A lysine on a helix of the target, a nuclear transport factor 2 family protein from Cytophagales, stood out at the binding site, where it met both acidic and nonpolar side chains of a 91-residue minibinder. All structures and binding effects described here were predicted by computation, and none was measured.

Target sequence: MKILLLLLFLPFAGFAQTMEASPEDEAGIMQAVDDLFEGMKKADAAAVRKAFAPMATLQSVVNKDGKVSVRNEPIEGFATSIGKAKPGDLNEVIDPYQIMVDGDLATAFIPYKFFLKDQRHHCGANAFTLVRLNNVWKIQAIIDTRRECVD

Starting binder: HRRSQRELRRERRELLRRMREALERYERLPDVTDEAWAAHENFELLYLADAADTDEDNIDEEWVDNFEELLEDFLRAIEENEAEERRRRQQ

Predicted starting complex, target first:
Amino acid sequence: MKILLLLLFLPFAGFAQTMEASPEDEAGIMQAVDDLFEGMKKADAAAVRKAFAPMATLQSVVNKDGKVSVRNEPIEGFATSIGKAKPGDLNEVIDPYQIMVDGDLATAFIPYKFFLKDQRHHCGANAFTLVRLNNVWKIQAIIDTRRECVD
Amino acid sequence: HRRSQRELRRERRELLRRMREALERYERLPDVTDEAWAAHENFELLYLADAADTDEDNIDEEWVDNFEELLEDFLRAIEENEAEERRRRQQ
Repeated sequence: MKILLLLLFLPFAGFAQTMEASPEDEAGIMQAVDDLFEGMKKADAAAVRKAFAPMATLQSVVNKDGKVSVRNEPIEGFATSIGKAKPGDLNEVIDPYQIMVDGDLATAFIPYKFFLKDQRHHCGANAFTLVRLNNVWKIQAIIDTRRECVD
Repeated sequence: HRRSQRELRRERRELLRRMREALERYERLPDVTDEAWAAHENFELLYLADAADTDEDNIDEEWVDNFEELLEDFLRAIEENEAEERRRRQQ
């Protein structure tokens, strides 16, 4: 009697797929990010507001003279200020990014360069948290850095 | 009513003077609130845009009005920051 034959390995298929963005998920996530940056470039306060989920947060990591702190910026105030810019003046250009997905939750780490009137102003990275709400990806949180660009 | 270029130059010079006073007041804040920080960042961004685009012979009326609005928002945020500091010291 071979009782040892009952100890078969279970398949581990599928674990890697829960973290990797499908092409459809990546396209939807990047559409949400692009909607924000296009709204900023157009100086369109309503488009900027619309890119965010309800109760979303916008934060910045600030380093002043070696002291690190985190600042909160209300979304409404941010959007209103963007609406006062001249269309075309505010241009955020992204570098190669990374996305992780688990169902209706995503994170995206997106290095960027910010241009003001076609002149490089600062660099940094955006850490996005996104949620899929009614089959549409929305921005739930941004925390960024702003630093001198390295040539 | 459309303002003359002479009026716009005068208004811009006055706004820049008020801006310098506001920046000095901001730098003296002991504990900057998030609201004052955000107002400062937004105002500074558009001030740099003006510096890049200045033509005193062709001042944009809409730009002068937007500059004044952002400066007033910044001053209000500074005022609220100072009021919060006074309240903390009274507790």

The binder's second helix supplied most of the starting interface. Its Asp34 and Glu41 formed salt bridges with target Arg71 and Arg146, respectively, while Trp37 and Leu45 lay against the target's strands. The third helix met the lysine, target Lys84. Each mutant was compared with the baseline, the best design up to that point, and its mutations were carried forward only if it replaced that baseline.

Changing binder alanine 39 to leucine and tryptophan 63 to leucine gave a large predicted gain, and this mutant became the baseline. Neither original residue had a persistent target contact. Leu39, on the second helix, grazed target Ser81, while Leu63, on the third, rested against target Lys86. Leucine may suit the hydrocarbon stem of that lysine, although neither mutation was tested alone.

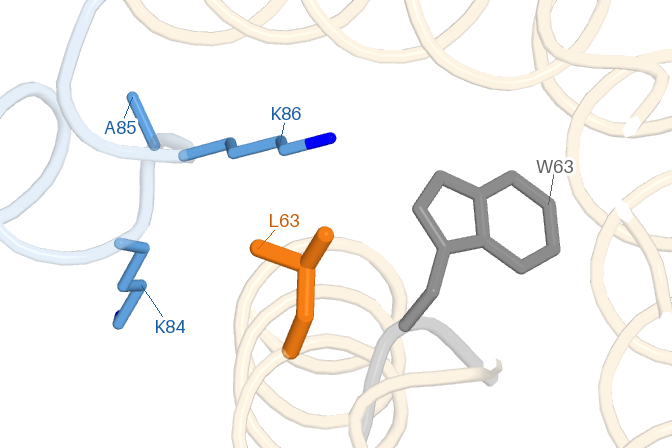
Tryptophan 63 to leucine near target Lys84, Ala85 and Lys86, with the old side chain gray, the new one orange and target residues blue. Only one of the repeated predictions is pictured each time, with dashes for its possible hydrogen bonds; a bond that most other predictions lack is treated as absent in the text.

Proline 30 to serine, leucine 63 to glutamate and asparagine 66 to aspartate together produced a large predicted loss. Loop position 30 stayed off the target, and Asp66 lay against target Lys84 as asparagine had. Glu63 gave up the contact with target Lys86, which also lost its salt bridge to binder Asp53. Neither added acid formed a salt bridge with these lysines.

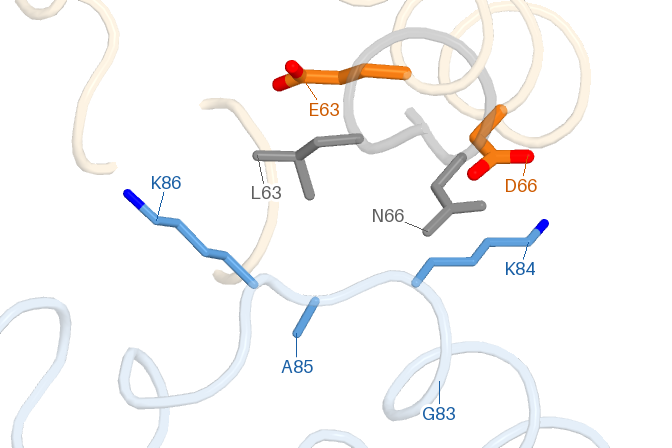
Leucine 63 to glutamate and asparagine 66 to aspartate, with target Lys84 and Lys86.

Aspartate 34 to phenylalanine, on the second helix, was predicted to weaken binding greatly. The mutant could not be placed reliably on the target, so its contacts were uncertain. Removing the charge that had paired with target Arg71 was a plausible cause.

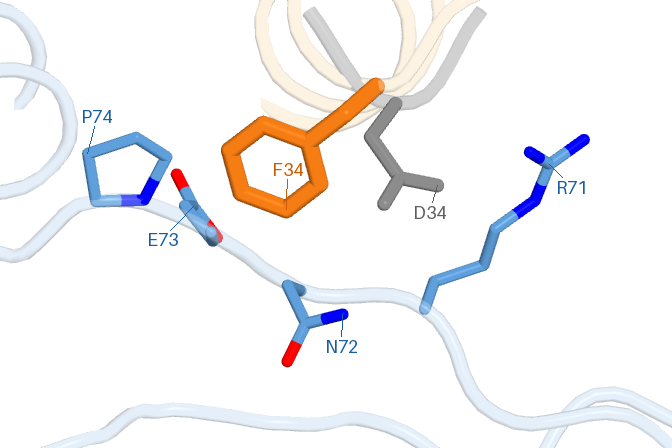
Aspartate 34 to phenylalanine, overlaid on the earlier pose beside target Arg71 and Asn72.

For asparagine 42 to phenylalanine, asparagine 66 to glutamate and leucine 70 to glutamate, the predicted effect was strongly negative. Phe42 traded a hydrogen bond to target Glu73 for added packing against target Ile82 and Ala85. Glu66 only skimmed target Lys84, whereas Glu70 formed a salt bridge with it. The lost hydrogen bond may have contributed.

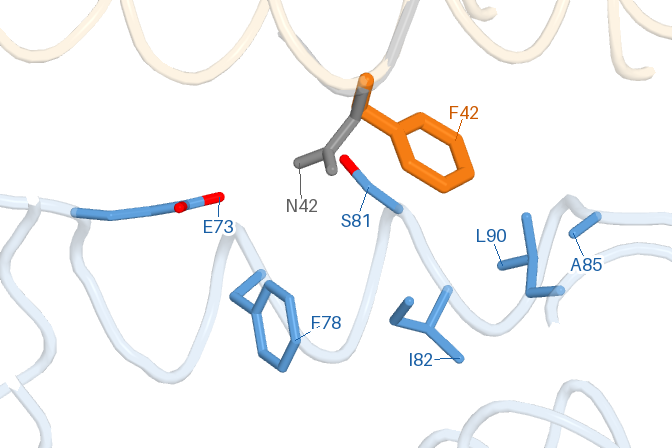
Asparagine 42 to phenylalanine among target Glu73, Ser81, Ile82 and Ala85.

Valine 32 to proline left predicted binding about the same, and the baseline stood. Both residues hydrogen-bonded to target Arg71 through the loop backbone, which probably explained the tolerance.

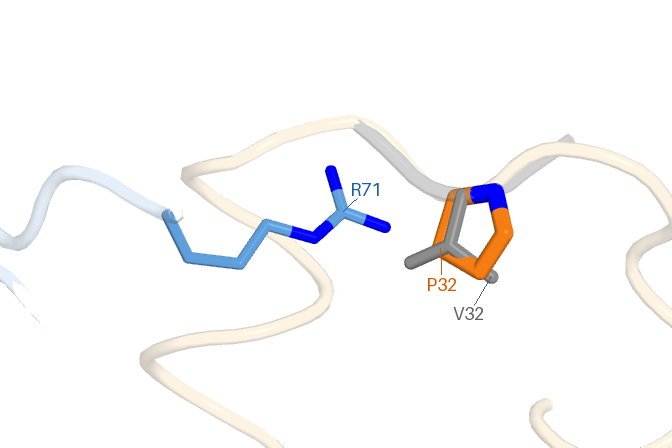
Valine 32 to proline beside target Arg71.

Leucine 70 to glutamate alone made little predicted difference. Glu70 kept leucine's packing against target Lys84 and added a salt bridge to it and a hydrogen bond to target Ser81, while binder Asp53 lost its bridge to target Lys86. The earlier triple mutant's loss therefore probably involved position 42 or 66.

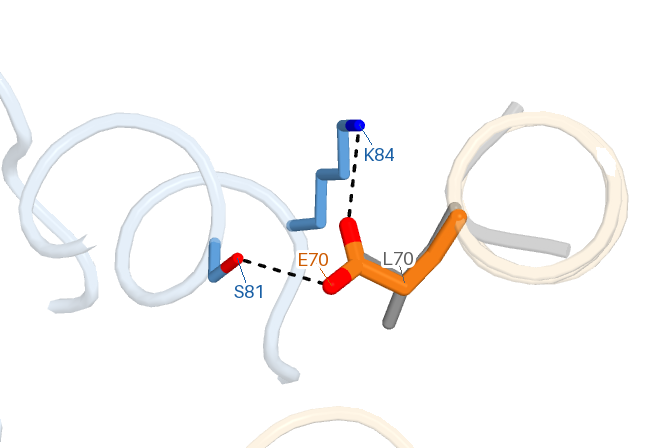
Leucine 70 to glutamate with target Ser81 and Lys84.

Combining leucine 39 to alanine, glutamate 41 to glycine and aspartate 53 to proline brought a large predicted loss. The light contact with target Ser81 disappeared, as did the salt bridges to target Arg146 and Lys86. Glycine may also have destabilized the second helix, but the contributions could not be separated.

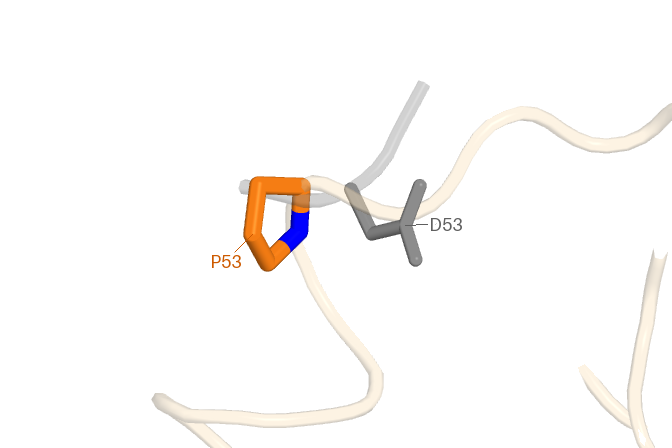
Aspartate 53 to proline, with the old binder overlaid on the new pose and no target residue near enough to draw.

Valine 32 to proline with phenylalanine 67 to valine was predicted to weaken binding. Pro32 retained the backbone bond to target Arg71, while Val67 lost phenylalanine's glancing contacts with target Lys84 and Ala85. Because the proline had been neutral alone, valine was the likelier cause, perhaps because its branched side chain suits a helix poorly.

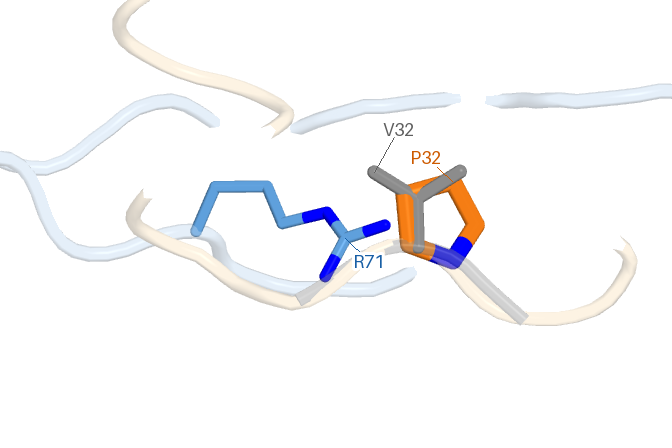
Valine 32 to proline, shown with target Arg71.

Phenylalanine 67 to glutamine yielded a predicted gain and joined the baseline. Gln67 had no lasting target contact, but binder Leu46 now reached target Lys84 and Leu90, and binder Ala49 reached target Asp89. The benefit seemed indirect: a flexible, helix-compatible residue on the third helix may have let the second settle closer.

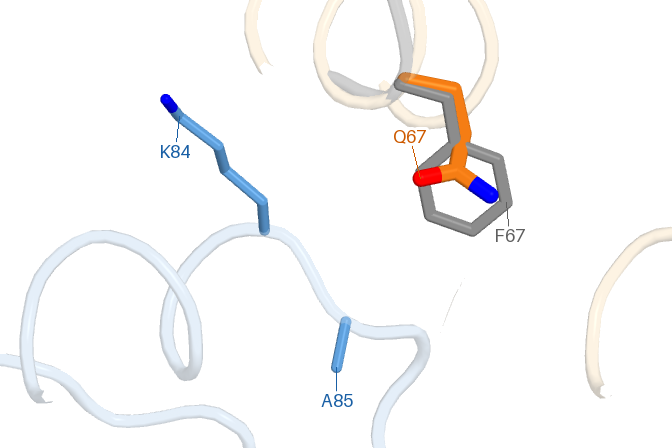
Phenylalanine 67 to glutamine near target Lys84 and Ala85.

Asparagine 42 to glutamate, asparagine 66 to aspartate and leucine 70 to phenylalanine had a strongly negative predicted effect. The binder shifted, and positions 66 and 70 lost contact with target Lys84. Glu42 paired with that lysine instead of bonding to target Glu73, possibly because the two acids repelled each other.

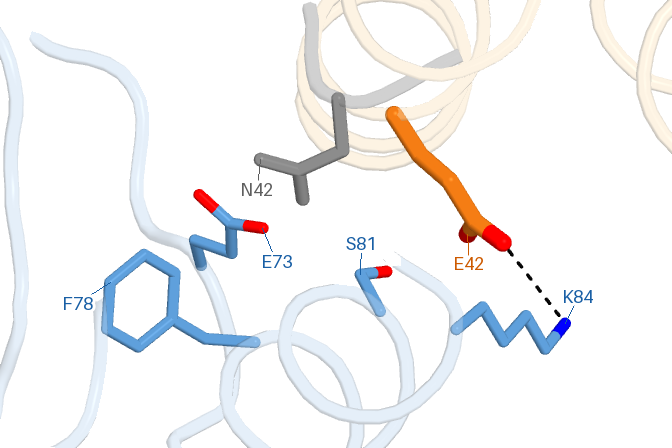
Asparagine 42 to glutamate with target Glu73, Ser81 and Lys84.

Valine 32 to proline, repeated on the updated baseline, again had a neutral predicted effect and was not kept. The backbone bond to target Arg71 persisted, and the other contacts were unchanged.

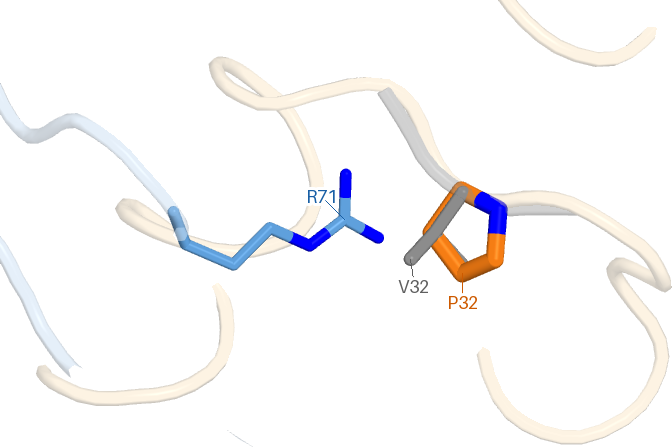
Valine 32 to proline next to target Arg71.

Leucine 48 to arginine with asparagine 66 to histidine was predicted to weaken binding substantially. Arg48 hydrogen-bonded to target His121, which leucine had only brushed, and His66 remained against target Lys84. However, the contacts that binder Leu46 and Ala49 had acquired with Gln67 vanished, which may have outweighed the new bond.

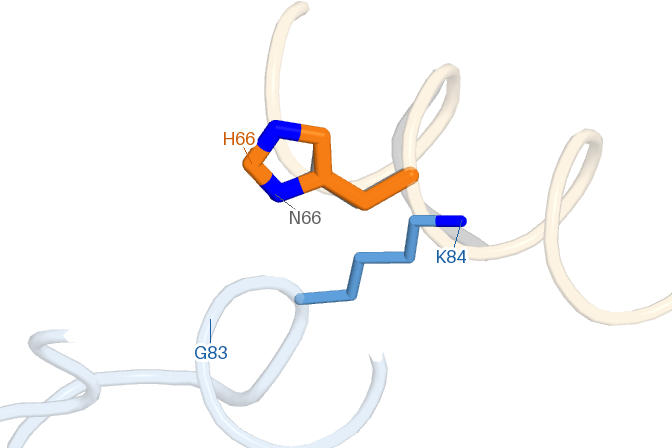
Asparagine 66 to histidine beside target Gly83 and Lys84.

With valine 32 to tyrosine, aspartate 50 to tryptophan and leucine 70 to phenylalanine, the predicted effect was positive, and all three entered the baseline. Tyr32 kept the backbone bond to target Arg71, and position 50 remained without a stable contact. Phe70 covered target Ser81 as well as Lys84, and binder Gln67 gained a hydrogen bond to that lysine's backbone. The ring's broader packing was a possible explanation, though no mutant isolated it.

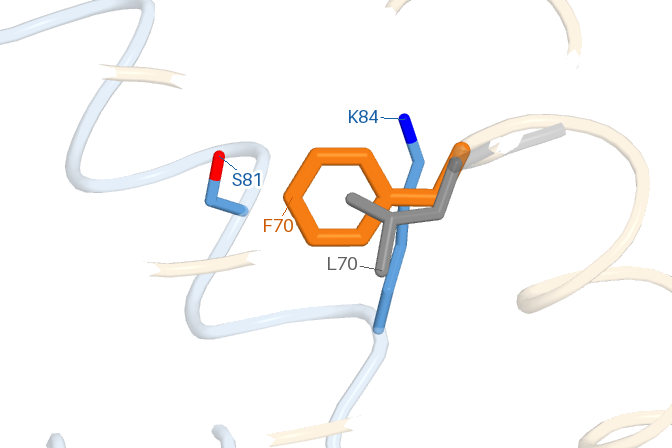
Leucine 70 to phenylalanine with target Ser81 and Lys84.

Aspartate 31 to glutamate, alanine 38 to serine and phenylalanine 70 to glutamate led to a large predicted loss. Glu31 lost a faint loop contact with target Arg71. Ser38 added a hydrogen bond to target Glu73, and Glu70 bonded to target Ser81 and paired with Lys84. The contacts did not readily explain the result, although new polar bonds often fail to repay the cost of displacing water.

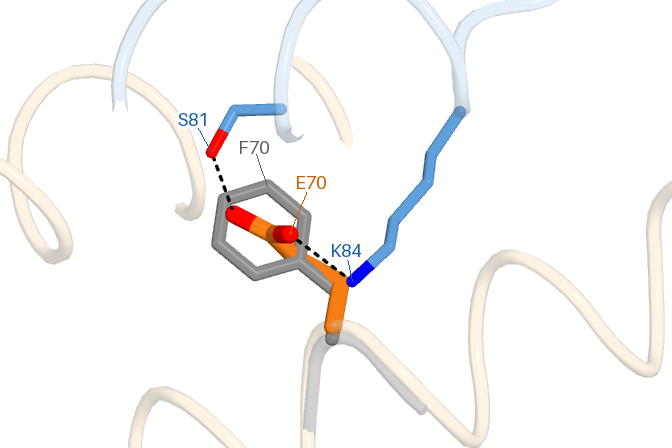
Phenylalanine 70 to glutamate near target Ser81 and Lys84.

Leucine 46 to tyrosine and phenylalanine 70 to isoleucine were together predicted to weaken binding sharply. Tyr46 exchanged packing against target Lys84 and Leu90 for hydrogen bonds to target Ser81 and the Ile82 backbone, while Ile70 no longer reached Ser81. Binder Leu45 also left target Leu116, suggesting that the nonpolar fit had been disturbed.

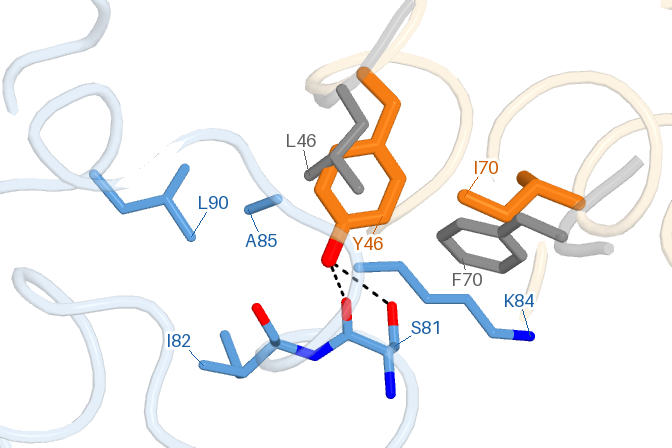
Leucine 46 to tyrosine and phenylalanine 70 to isoleucine among target Ser81, Ile82, Lys84 and Leu90.

Leucine 63 to glutamate with phenylalanine 70 to leucine gave a predicted loss. Glu63 kept only a marginal contact with target Lys86, and Leu70 held target Lys84 but not Ser81. Reduced packing at either third-helix position could have been responsible.

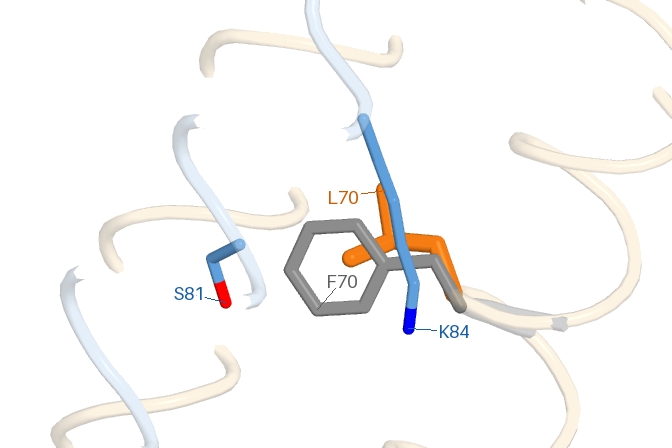
Phenylalanine 70 to leucine beside target Ser81 and Lys84.

For aspartate 34 to glutamate with asparagine 42 to glycine, the predicted effect was negative. Despite its unchanged charge, the longer Glu34 lay against target Asn72 instead of pairing with Arg71. Gly42 lost the bond to target Glu73 and the contact with Ser81, so side-chain reach may have mattered at both positions.

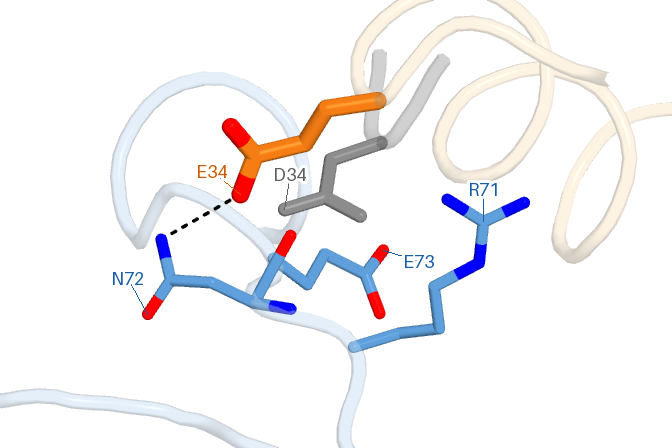
Aspartate 34 to glutamate with target Arg71, Asn72 and Glu73.

Tryptophan 37 to tyrosine with phenylalanine 70 to glutamine produced a large predicted loss. Tyr37 kept tryptophan's contacts with target Ser60, Val62 and Arg71 and added a hydrogen bond to Ser60, while Gln70 touched only target Lys84. Binder Leu45 and Leu63 parted from target Leu116 and Lys86, respectively, hinting at looser packing across the site.

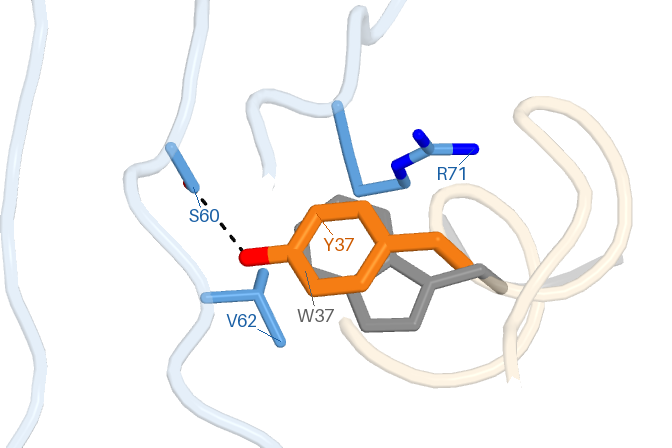
Tryptophan 37 to tyrosine against target Ser60, Val62 and Arg71.

The best design overall carried valine 32 to tyrosine, alanine 39 to leucine, aspartate 50 to tryptophan, tryptophan 63 to leucine, phenylalanine 67 to glutamine and leucine 70 to phenylalanine. It showed a large predicted gain over the start, with a confidently modelled interface.

Final binder: HRRSQRELRRERRELLRRMREALERYERLPDYTDEAWALHENFELLYLAWAADTDEDNIDEELVDNQEEFLEDFLRAIEENEAEERRRRQQ

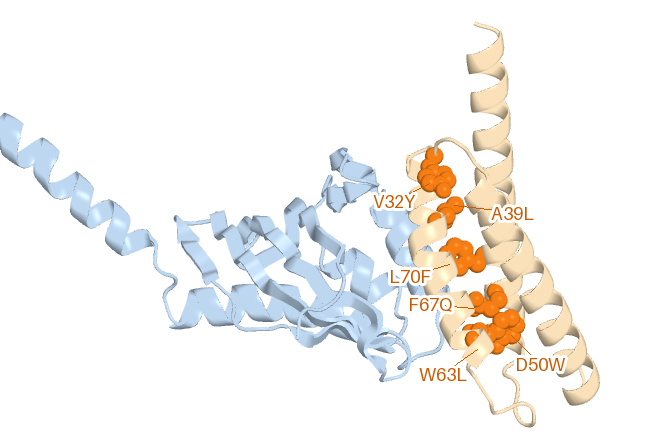
The final complex, with the target pale blue, the binder pale orange and side chains that differ from the start as orange spheres.

The predictions favored a binder with nonpolar packing flanked by well-placed polar groups. On the second helix, Trp37 covered target Ser60, Val62 and Arg71, while Leu45, Leu46 and Ala49 occupied the patch around target Leu90, Phe114 and Leu116. Binder Asp34, Glu41, Asp53 and Asp73 paired with target Arg71, Arg146, Lys86 and Lys84, respectively, and the neutral amide of binder Asn42 bonded to target Glu73. On the third helix, the favored combination was leucine at 63, glutamine at 67 and phenylalanine at 70. Loop position 32, which bonded through its backbone, tolerated varied side chains.

The predictions argued against phenylalanine at 34 and, less directly because mutations came in groups, against replacing Asn42 or putting glutamate at 63. They gave no reward for extra acids near target Lys84 and Lys86, or for hydrogen bonds acquired at the expense of existing packing.